Q: What surface does this minibinder cover on its target, an NAD(P)H-dependent oxidoreductase from an Alphaproteobacteria bacterium?

Target sequence: MADPATLLMLVGAATPPGRLAAALGAAAEAVRGRHGDLTVDVLNMADTPVDICDGRPLDRYGQTTREAVARIARAGAVLIGAPVYRASFPGVLKNLLDITPVEALQNKPVGIVAMGGSPHHYLAVDTQLRHVLAWFGALMAPTAVYLTGSDFRDGQLASGTARTDLDALAATLIALMRRLDPKSLGPLPLAAKFT

Starting binder sequence: GSYPEHLEELRQARRAYQRAQRELLQAAADVQEAGEPDPELEQAVEDAIANLLKQARRYLQAFLNTAAASETQEEFMEAHRAISN

Modelled complex:
């Protein structure tokens, strides 16, 4: 059951250097400081080796995989960070989504933080990841936050503008999470018809 | 402001944001087509990035304002549909 008091920060890359993790960590600290009534869960895929999806039922995967999915399912909202890999978001993130049941994200507020070095690529991450999440029936925040290497100094988010944008996206997800009653959000999305 | 006024701004902000996305992609394509460094084309990319971020902030704020002004579940779902298509 989704907990309207839990925000999940999902770092959607398995490989250091951890700048995206540092940015989402800073946002998590800001949320905790502003919202003492919320739990902010941070799932870093670099530390969470999920199984490769092979079509098995969820209960047949390892405990690490099942717990990662459970953390997504119980979050009231999810902020997903994804770097650009090969003009798109990372395959490990797609793999986790392939294992994740539709109902874990259906009617759930989700926001995207894309990190990359070129305009074509980070807009592509936003568009492509947004499409997949829309298939789940996620309630997508209307815009993504775009980060580049120039937003960081010594591995930490240093750009005040990027920080403000990231905090605004988190606030949007919190507002949506607090407003939602999943049972009253209307007809099931198309993806639910195929699960 | 009233819910209908916020919804109208939301729709306008979405169109402006989508235009900014297209303009950035075009500016990046122009740099690639030139084949050599061109400071004017590179400045156009930087200007398009700045505008995209501005329009993204407008669009996000318009959505928040519309959702906050909604008084029924129907209005809330309408606001969400306005950003989904």
């Amino acid at each position: 059951m989704a907990d309207p008091a839990t925000l999940l920060m999902l770092v959607g890359a398995a490989t250091p250097p951890g700048r995206l993790a540092a940015a989402l960590g800073a946002a998590a600290e800001a949320v905790r400081g502003r919202h003492g009534d919320l739990t902010v869960d941070v799932l870093n895929m670099a530390d969470t080796p999920v199984d490769i999806c092979d079509g098995r039922p969820l209960d047949r995967y390892g405990q690490t995989t099942r717990e990662a999915v459970a953390r997504i399912a119980r979050a009231g909202a999810v902020l997903i960070g994804a770097p650009v890999y090969r003009a798109s978001f990372p395959g490990v993130l797609k793999n986790l989504l392939d294992i994740t049941p539709v109902e874990a994200l259906q009617n759930k507020p989700v926001g995207i933080v894309a990190m990359g070095g070129s305009p074509h690529h980070y807009l592509a991450v936003d568009t492509q990841l947004r499409h997949v999440l829309a298939w789940f029936g996620a309630l997508m925040a209307p815009t993504a936050v775009y980060l580049t290497g120039s937003d960081f100094r010594d591995g930490q988010l240093a750009s005040g503008t990027a920080r403000t944008d990231l905090d605004a996206l988190a606030a949007t997800l919190i507002a949506l999470m607090r407003r939602l009653d999943p049972k009253s959000l209307g007809p099931l999305p198309l993806a639910a018809k195929f699960t | 402001g009233s819910y209908p006024e916020h919804l109208e701004e939301l729709r306008q902000a979405r169109r402006a944001y989508q235009r900014a996305q297209r303009e950035l992609l075009q500016a990046a394509a122009d740099v690639q087509e030139a084949g050599e460094p061109d400071p004017e084309l590179e400045q156009a990319v930087e200007d398009a990035i700045a505008n995209l971020l501005k329009q993204a902030r407008r669009y996000l704020q318009a959505f928040l304002n519309t959702a906050a002004a909604s008084e029924t579940q129907e209005e809330f779902m309408e606001a969400h549909r306005a950003i989904s298509n």

A: The binder's three helices cover target helices and adjoining loop and strand segments, a surface mixing hydrophobic side chains with polar and charged ones. All structures here are modelled, so every effect on binding is a prediction rather than a measurement.

Q: Binder Ala67, in helix 2, makes a backbone hydrogen bond to target Arg179. Does predicted binding get worse or better with A67V?

A: Far better, most likely, and this variant becomes the current lead. Val67 keeps that bond, while binder Leu25 loses contact with target His120. The contacts don't explain the gain, though a larger hydrophobic side chain may suit the neighboring target helix.

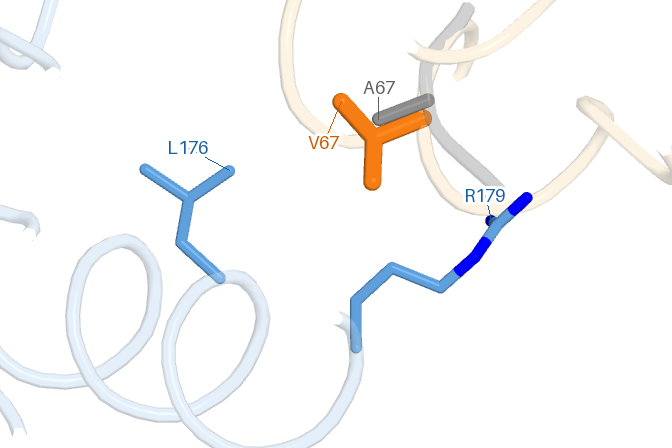
A67V is shown with the old side chain in gray, the new one in orange, and target Leu176 and Arg179 in blue. Each close-up shows one of several predicted models, with close polar atoms joined by dashes; the text goes by what most predictions agree on, which may be fewer bonds.

Q: Binder Tyr59 rests against target Pro142 and Thr143. Would Y59L be preferred over the current lead?

A: No, neither is predicted to bind better, so tyrosine stays. Leucine touches the same pair, suggesting that the ring is dispensable. Elsewhere, binder Gln21 gains a hydrogen bond to target Tyr146, and binder His80 one to the backbone of target Met140.

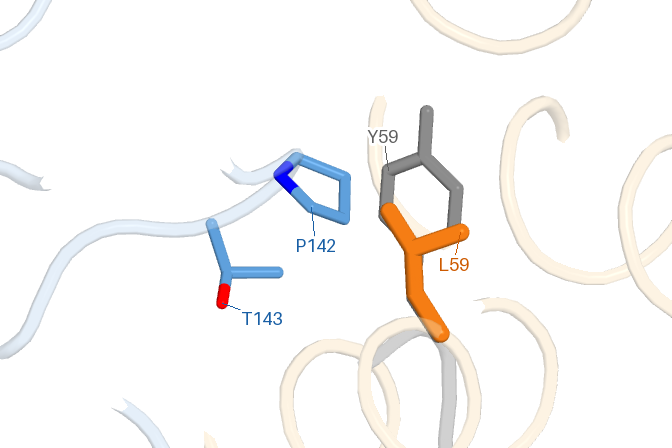
Y59L is shown beside target Pro142 and Thr143.

Q: In helix 1, binder Leu25 touches target Leu123. If I introduce L25S, does binding go down?

A: Yes, it is predicted to drop. Serine makes no steady target contact, and binder Phe76 loses contact with target Leu180. A small polar side chain probably cannot replace the hydrophobic contact between two leucines.

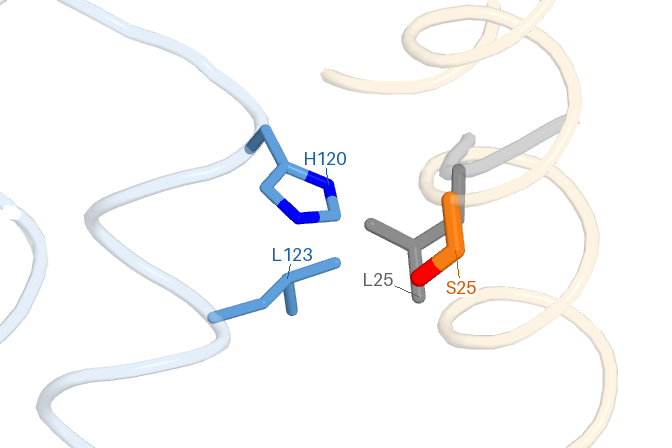
L25S is shown with target His120 and Leu123.

Q: Binder Phe76, in helix 3, lies against target Leu176, Arg179 and Leu180. Does F76V gain or lose affinity?

A: It gains predicted affinity and becomes the current lead. Val76 keeps only the Arg179 and Leu180 contacts, and binder Ser70 loses its hydrogen bonds to Arg179. However, binder Arg57, Leu60 and Leu64 gain contacts with target Asp165, Leu169 and Ala171, respectively. The smaller side chain may let helix 2 settle more closely.

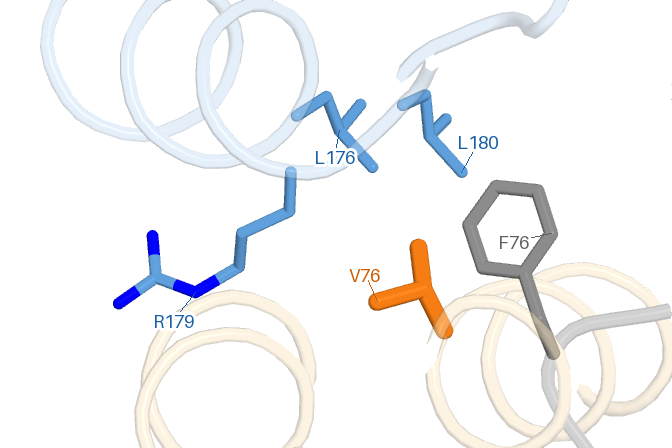
F76V is shown with target Leu176, Arg179 and Leu180.

Q: Binder Leu24 touches target His120 and Leu123, while binder Val45 has no steady partner on the target. Is L24Y+V45R a stronger or weaker binder?

A: Stronger, by prediction, and both mutations are carried forward. Tyr24 hydrogen-bonds to His120, Arg45 leans against it, and binder Glu46 now does both. Binder Gln21 also reaches Leu123. Polar partners plausibly suit the histidine ring, but this comparison cannot separate the two mutations.

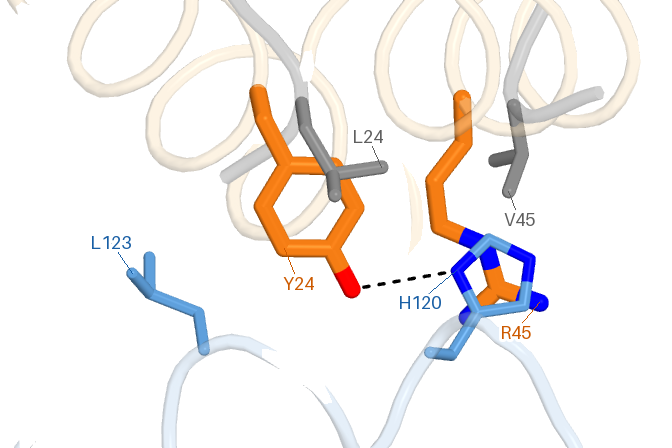
L24Y+V45R is shown with target His120 and Leu123.

Q: Binder Phe63 contacts target Pro142, Thr172 and Leu176. Binder His80 touches target Leu139 and bonds to the Met140 backbone. Does binding get worse or better with F63L+H80Q?

A: Far worse, the predictions suggest. No reliable bound arrangement emerges, so the new contacts are unknown. Losing a ring that spans a target loop and helix could be costly, but either mutation may be responsible.

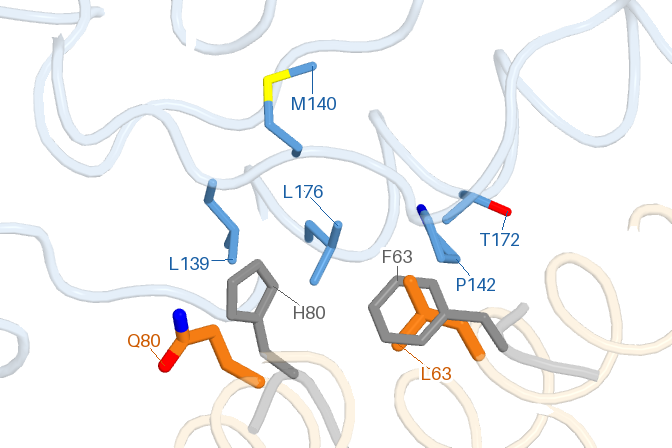
F63L+H80Q is shown with target Leu139, Met140, Pro142, Thr172 and Leu176.

Q: Returning to binder Leu25 and its contact with target Leu123, would L25I be preferred over the current lead?

A: No, their expected binding is about the same, and leucine stays. Isoleucine still touches Leu123. Together with the serine result, this suggests that hydrophobic bulk matters here more than exact branching.

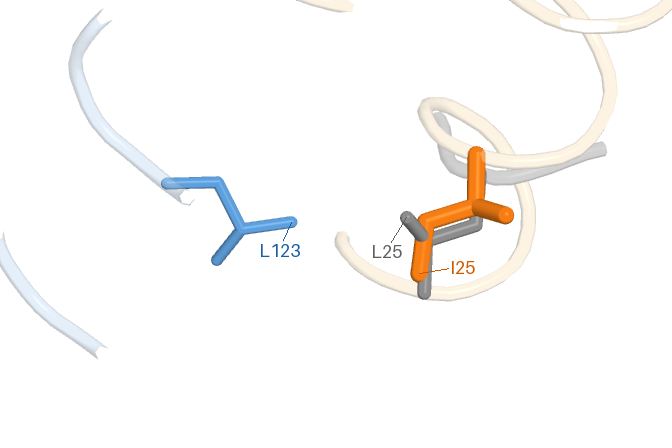
L25I is shown next to target Leu123.

Q: Binder Glu46 bonds to target His120, and binder Leu60 sits among target Pro142, Ala168, Leu169 and Thr172. If I introduce E46Q+L60D, does binding go down?

A: Yes, computed binding drops. Gln46 has no steady target contact, and Asp60 trades leucine's partners for contact and hydrogen bonds with target Thr143. Among other shifts, binder Tyr24 loses its His120 bond and instead rests on target His120 and Leu123. A charge in a hydrophobic patch is probably unfavorable, though the lost histidine bonds may also matter.

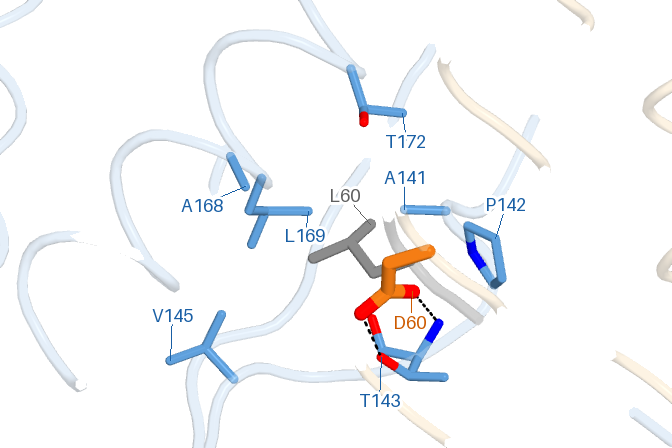
L60D is shown with target Pro142, Thr143, Ala168, Leu169 and Thr172.

Q: Near the end of helix 3, binder Ile83 touches target Pro142. Does I83L gain or lose affinity?

A: Neither; predicted affinity is conserved, and isoleucine stays. Leucine also meets Pro142, so either hydrophobic shape seems adequate. Binder Arg57 loses contact with target Thr161 at no evident cost.

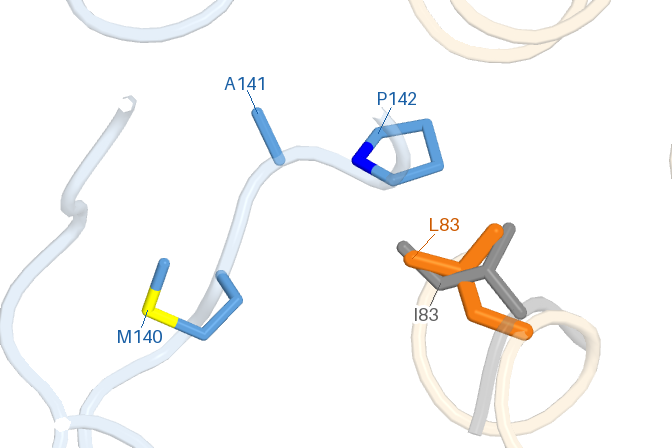
I83L is shown with target Met140, Ala141 and Pro142.

Q: Binder Met77 contacts target Leu180 and Leu185, while binder His80 engages target Leu139 and Met140. Is M77Y+H80Y stronger or weaker?

A: Neither; it is modelled about on par with the current lead, which stands. Tyr77 keeps only Leu185, while Tyr80 retains histidine's contacts and adds target Leu188. Binder Val67, Ala68 and Gln73 lose interactions with target Leu176, Arg179 and Leu180, respectively. Gains and losses may cancel.

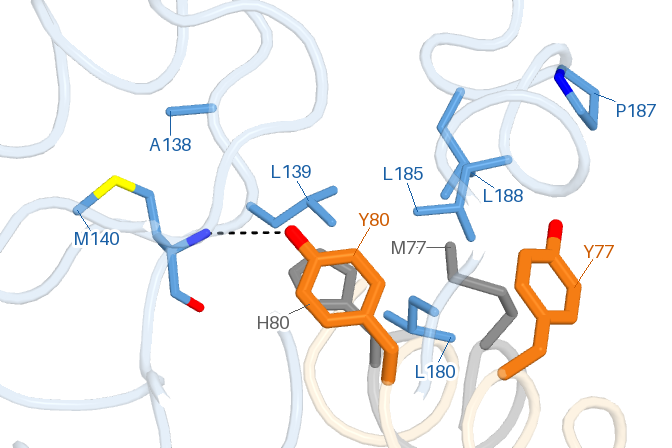
M77Y+H80Y is shown with target Leu139, Met140, Leu180, Leu185 and Leu188.

Q: Binder Arg45 lies against target His120, and binder His80 against the target's Leu139 loop. Does binding get worse or better with R45A+H80Y?

A: Most likely neither, according to the predictions, so the pair is not kept. Ala45 only grazes His120. Tyr80 touches Leu139 and bonds to the backbones of target Ala138 and Met140. Both mutations could be harmless, or they could offset each other.

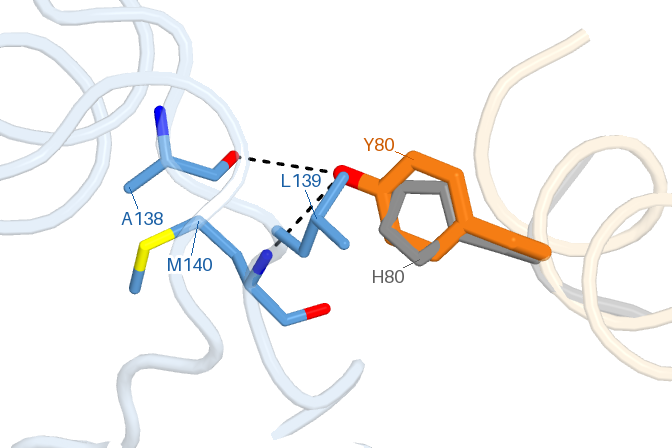
H80Y is shown with target Ala138, Leu139 and Met140.

Q: Binder His80 has that hydrogen bond to target Met140 alongside its Leu139 contact. Would H80F be preferred?

A: No, neither is expected to bind better, and histidine stays. Phe80 touches target Leu139 and Leu176 without the bond, which therefore seems optional. Binder Leu60 also loses target Pro142 and Thr172, and binder Met77 loses target Leu180, with little net effect.

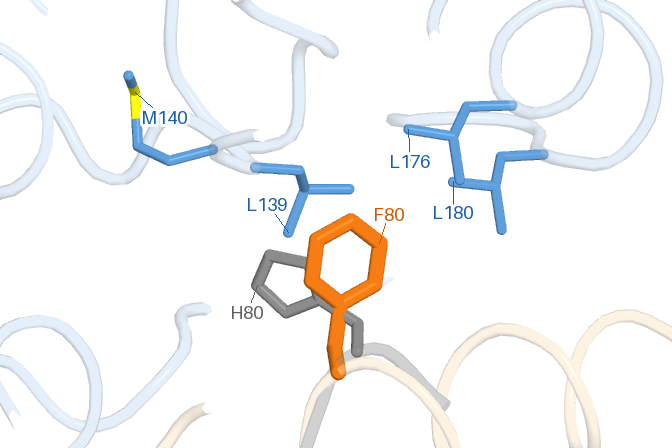
H80F is shown with target Leu139, Met140, Leu176 and Leu180.

Q: Binder Gln21, in helix 1, touches target Leu123. If I introduce Q21H, does binding go down?

A: No, predicted binding holds steady, and glutamine stays. His21 keeps the contact, while binder Tyr24 gains one with Leu123 and binder Leu25 loses its own. The target leucine probably remains similarly covered.

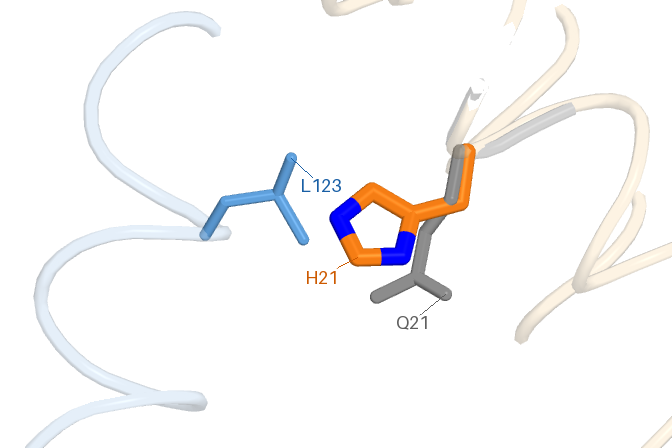
Q21H is shown beside target Leu123.

Q: Binder Arg57 touches target Thr161 and forms a salt bridge with target Asp165. Binder Ser70, in a loop, just brushes target Arg179. Does R57G+S70Q gain or lose affinity?

A: It is predicted to lose a great deal, and the binder cannot be placed with confidence. Glycine cannot form the salt bridge and may loosen helix 2, although a contribution from Gln70 cannot be excluded.

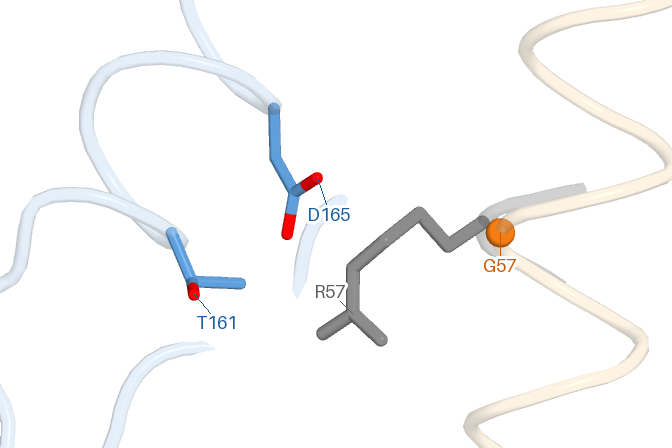
R57G is shown overlaid on the current lead's pose, with target Thr161 and Asp165.

Q: Binder Arg45 touches target His120, and binder Val67 now rests on target Ala175 and Leu176 while its backbone bonds to Arg179. Is R45L+V67K stronger or weaker?

A: Far weaker, by prediction, with no dependable pose to read contacts from. A long, charged lysine may fit poorly where valine meets a hydrophobic surface, but the pair leaves the cause uncertain.

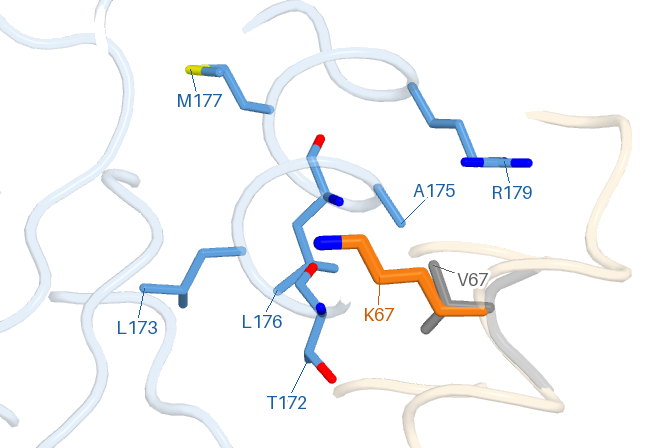
V67K is shown overlaid on the current lead's pose, near target Thr172, Ala175, Leu176 and Arg179.

Q: Given binder Arg45's contact with target His120, does binding get worse or better with R45A alone?

A: Most likely neither; the prediction is about level, and arginine stays. Ala45 scarcely reaches His120, so arginine's contact appears dispensable. The earlier L24Y+V45R gain may therefore owe more to Tyr24, or to replacing valine with a residue better suited to a helix.

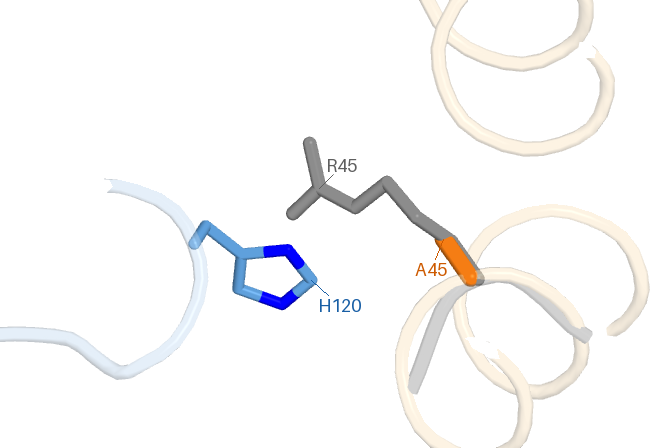
R45A is shown beside target His120.

Q: Which design comes out best overall?

A: The one carrying L24Y+V45R+A67V+F76V. It is predicted to bind far better than the start, with a confidently modelled interface.

Its sequence is: GSYPEHLEELRQARRAYQRAQREYLQAAADVQEAGEPDPELEQAREDAIANLLKQARRYLQAFLNTVAASETQEEVMEAHRAISN

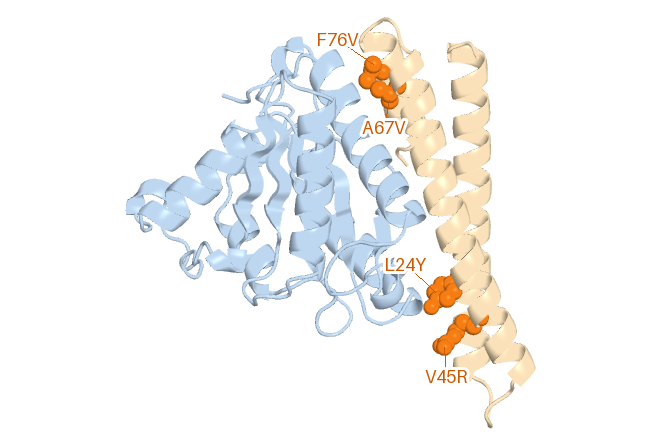
The final complex is shown with the target in pale blue, the binder in pale orange, and side chains that differ from the start as orange spheres.

Q: What does this target want from a binder?

A: The predictions favor a hydrophobic face on helix 2. Binder Leu60, Phe63, Leu64 and Val67 cover target Pro142 and the helix from Ala168 to Leu176, with binder Arg57 pairing with target Asp165 alongside. The clearest single preferences are valine over alanine at binder position 67 and valine over phenylalanine at 76.

They also favor leucine or isoleucine at binder position 25 against target Leu123, and apparently hydrogen-bonding partners, such as binder Tyr24 and Glu46, around target His120. Binder positions 21, 45, 59 and 83 allow some latitude, and 80 accepts several aromatic rings.

They disfavor serine at binder position 25. Charges at 60 or 67, glycine at 57 and loss of the ring at 63 also look worth avoiding, though each of those warnings rests on a variant with two mutations.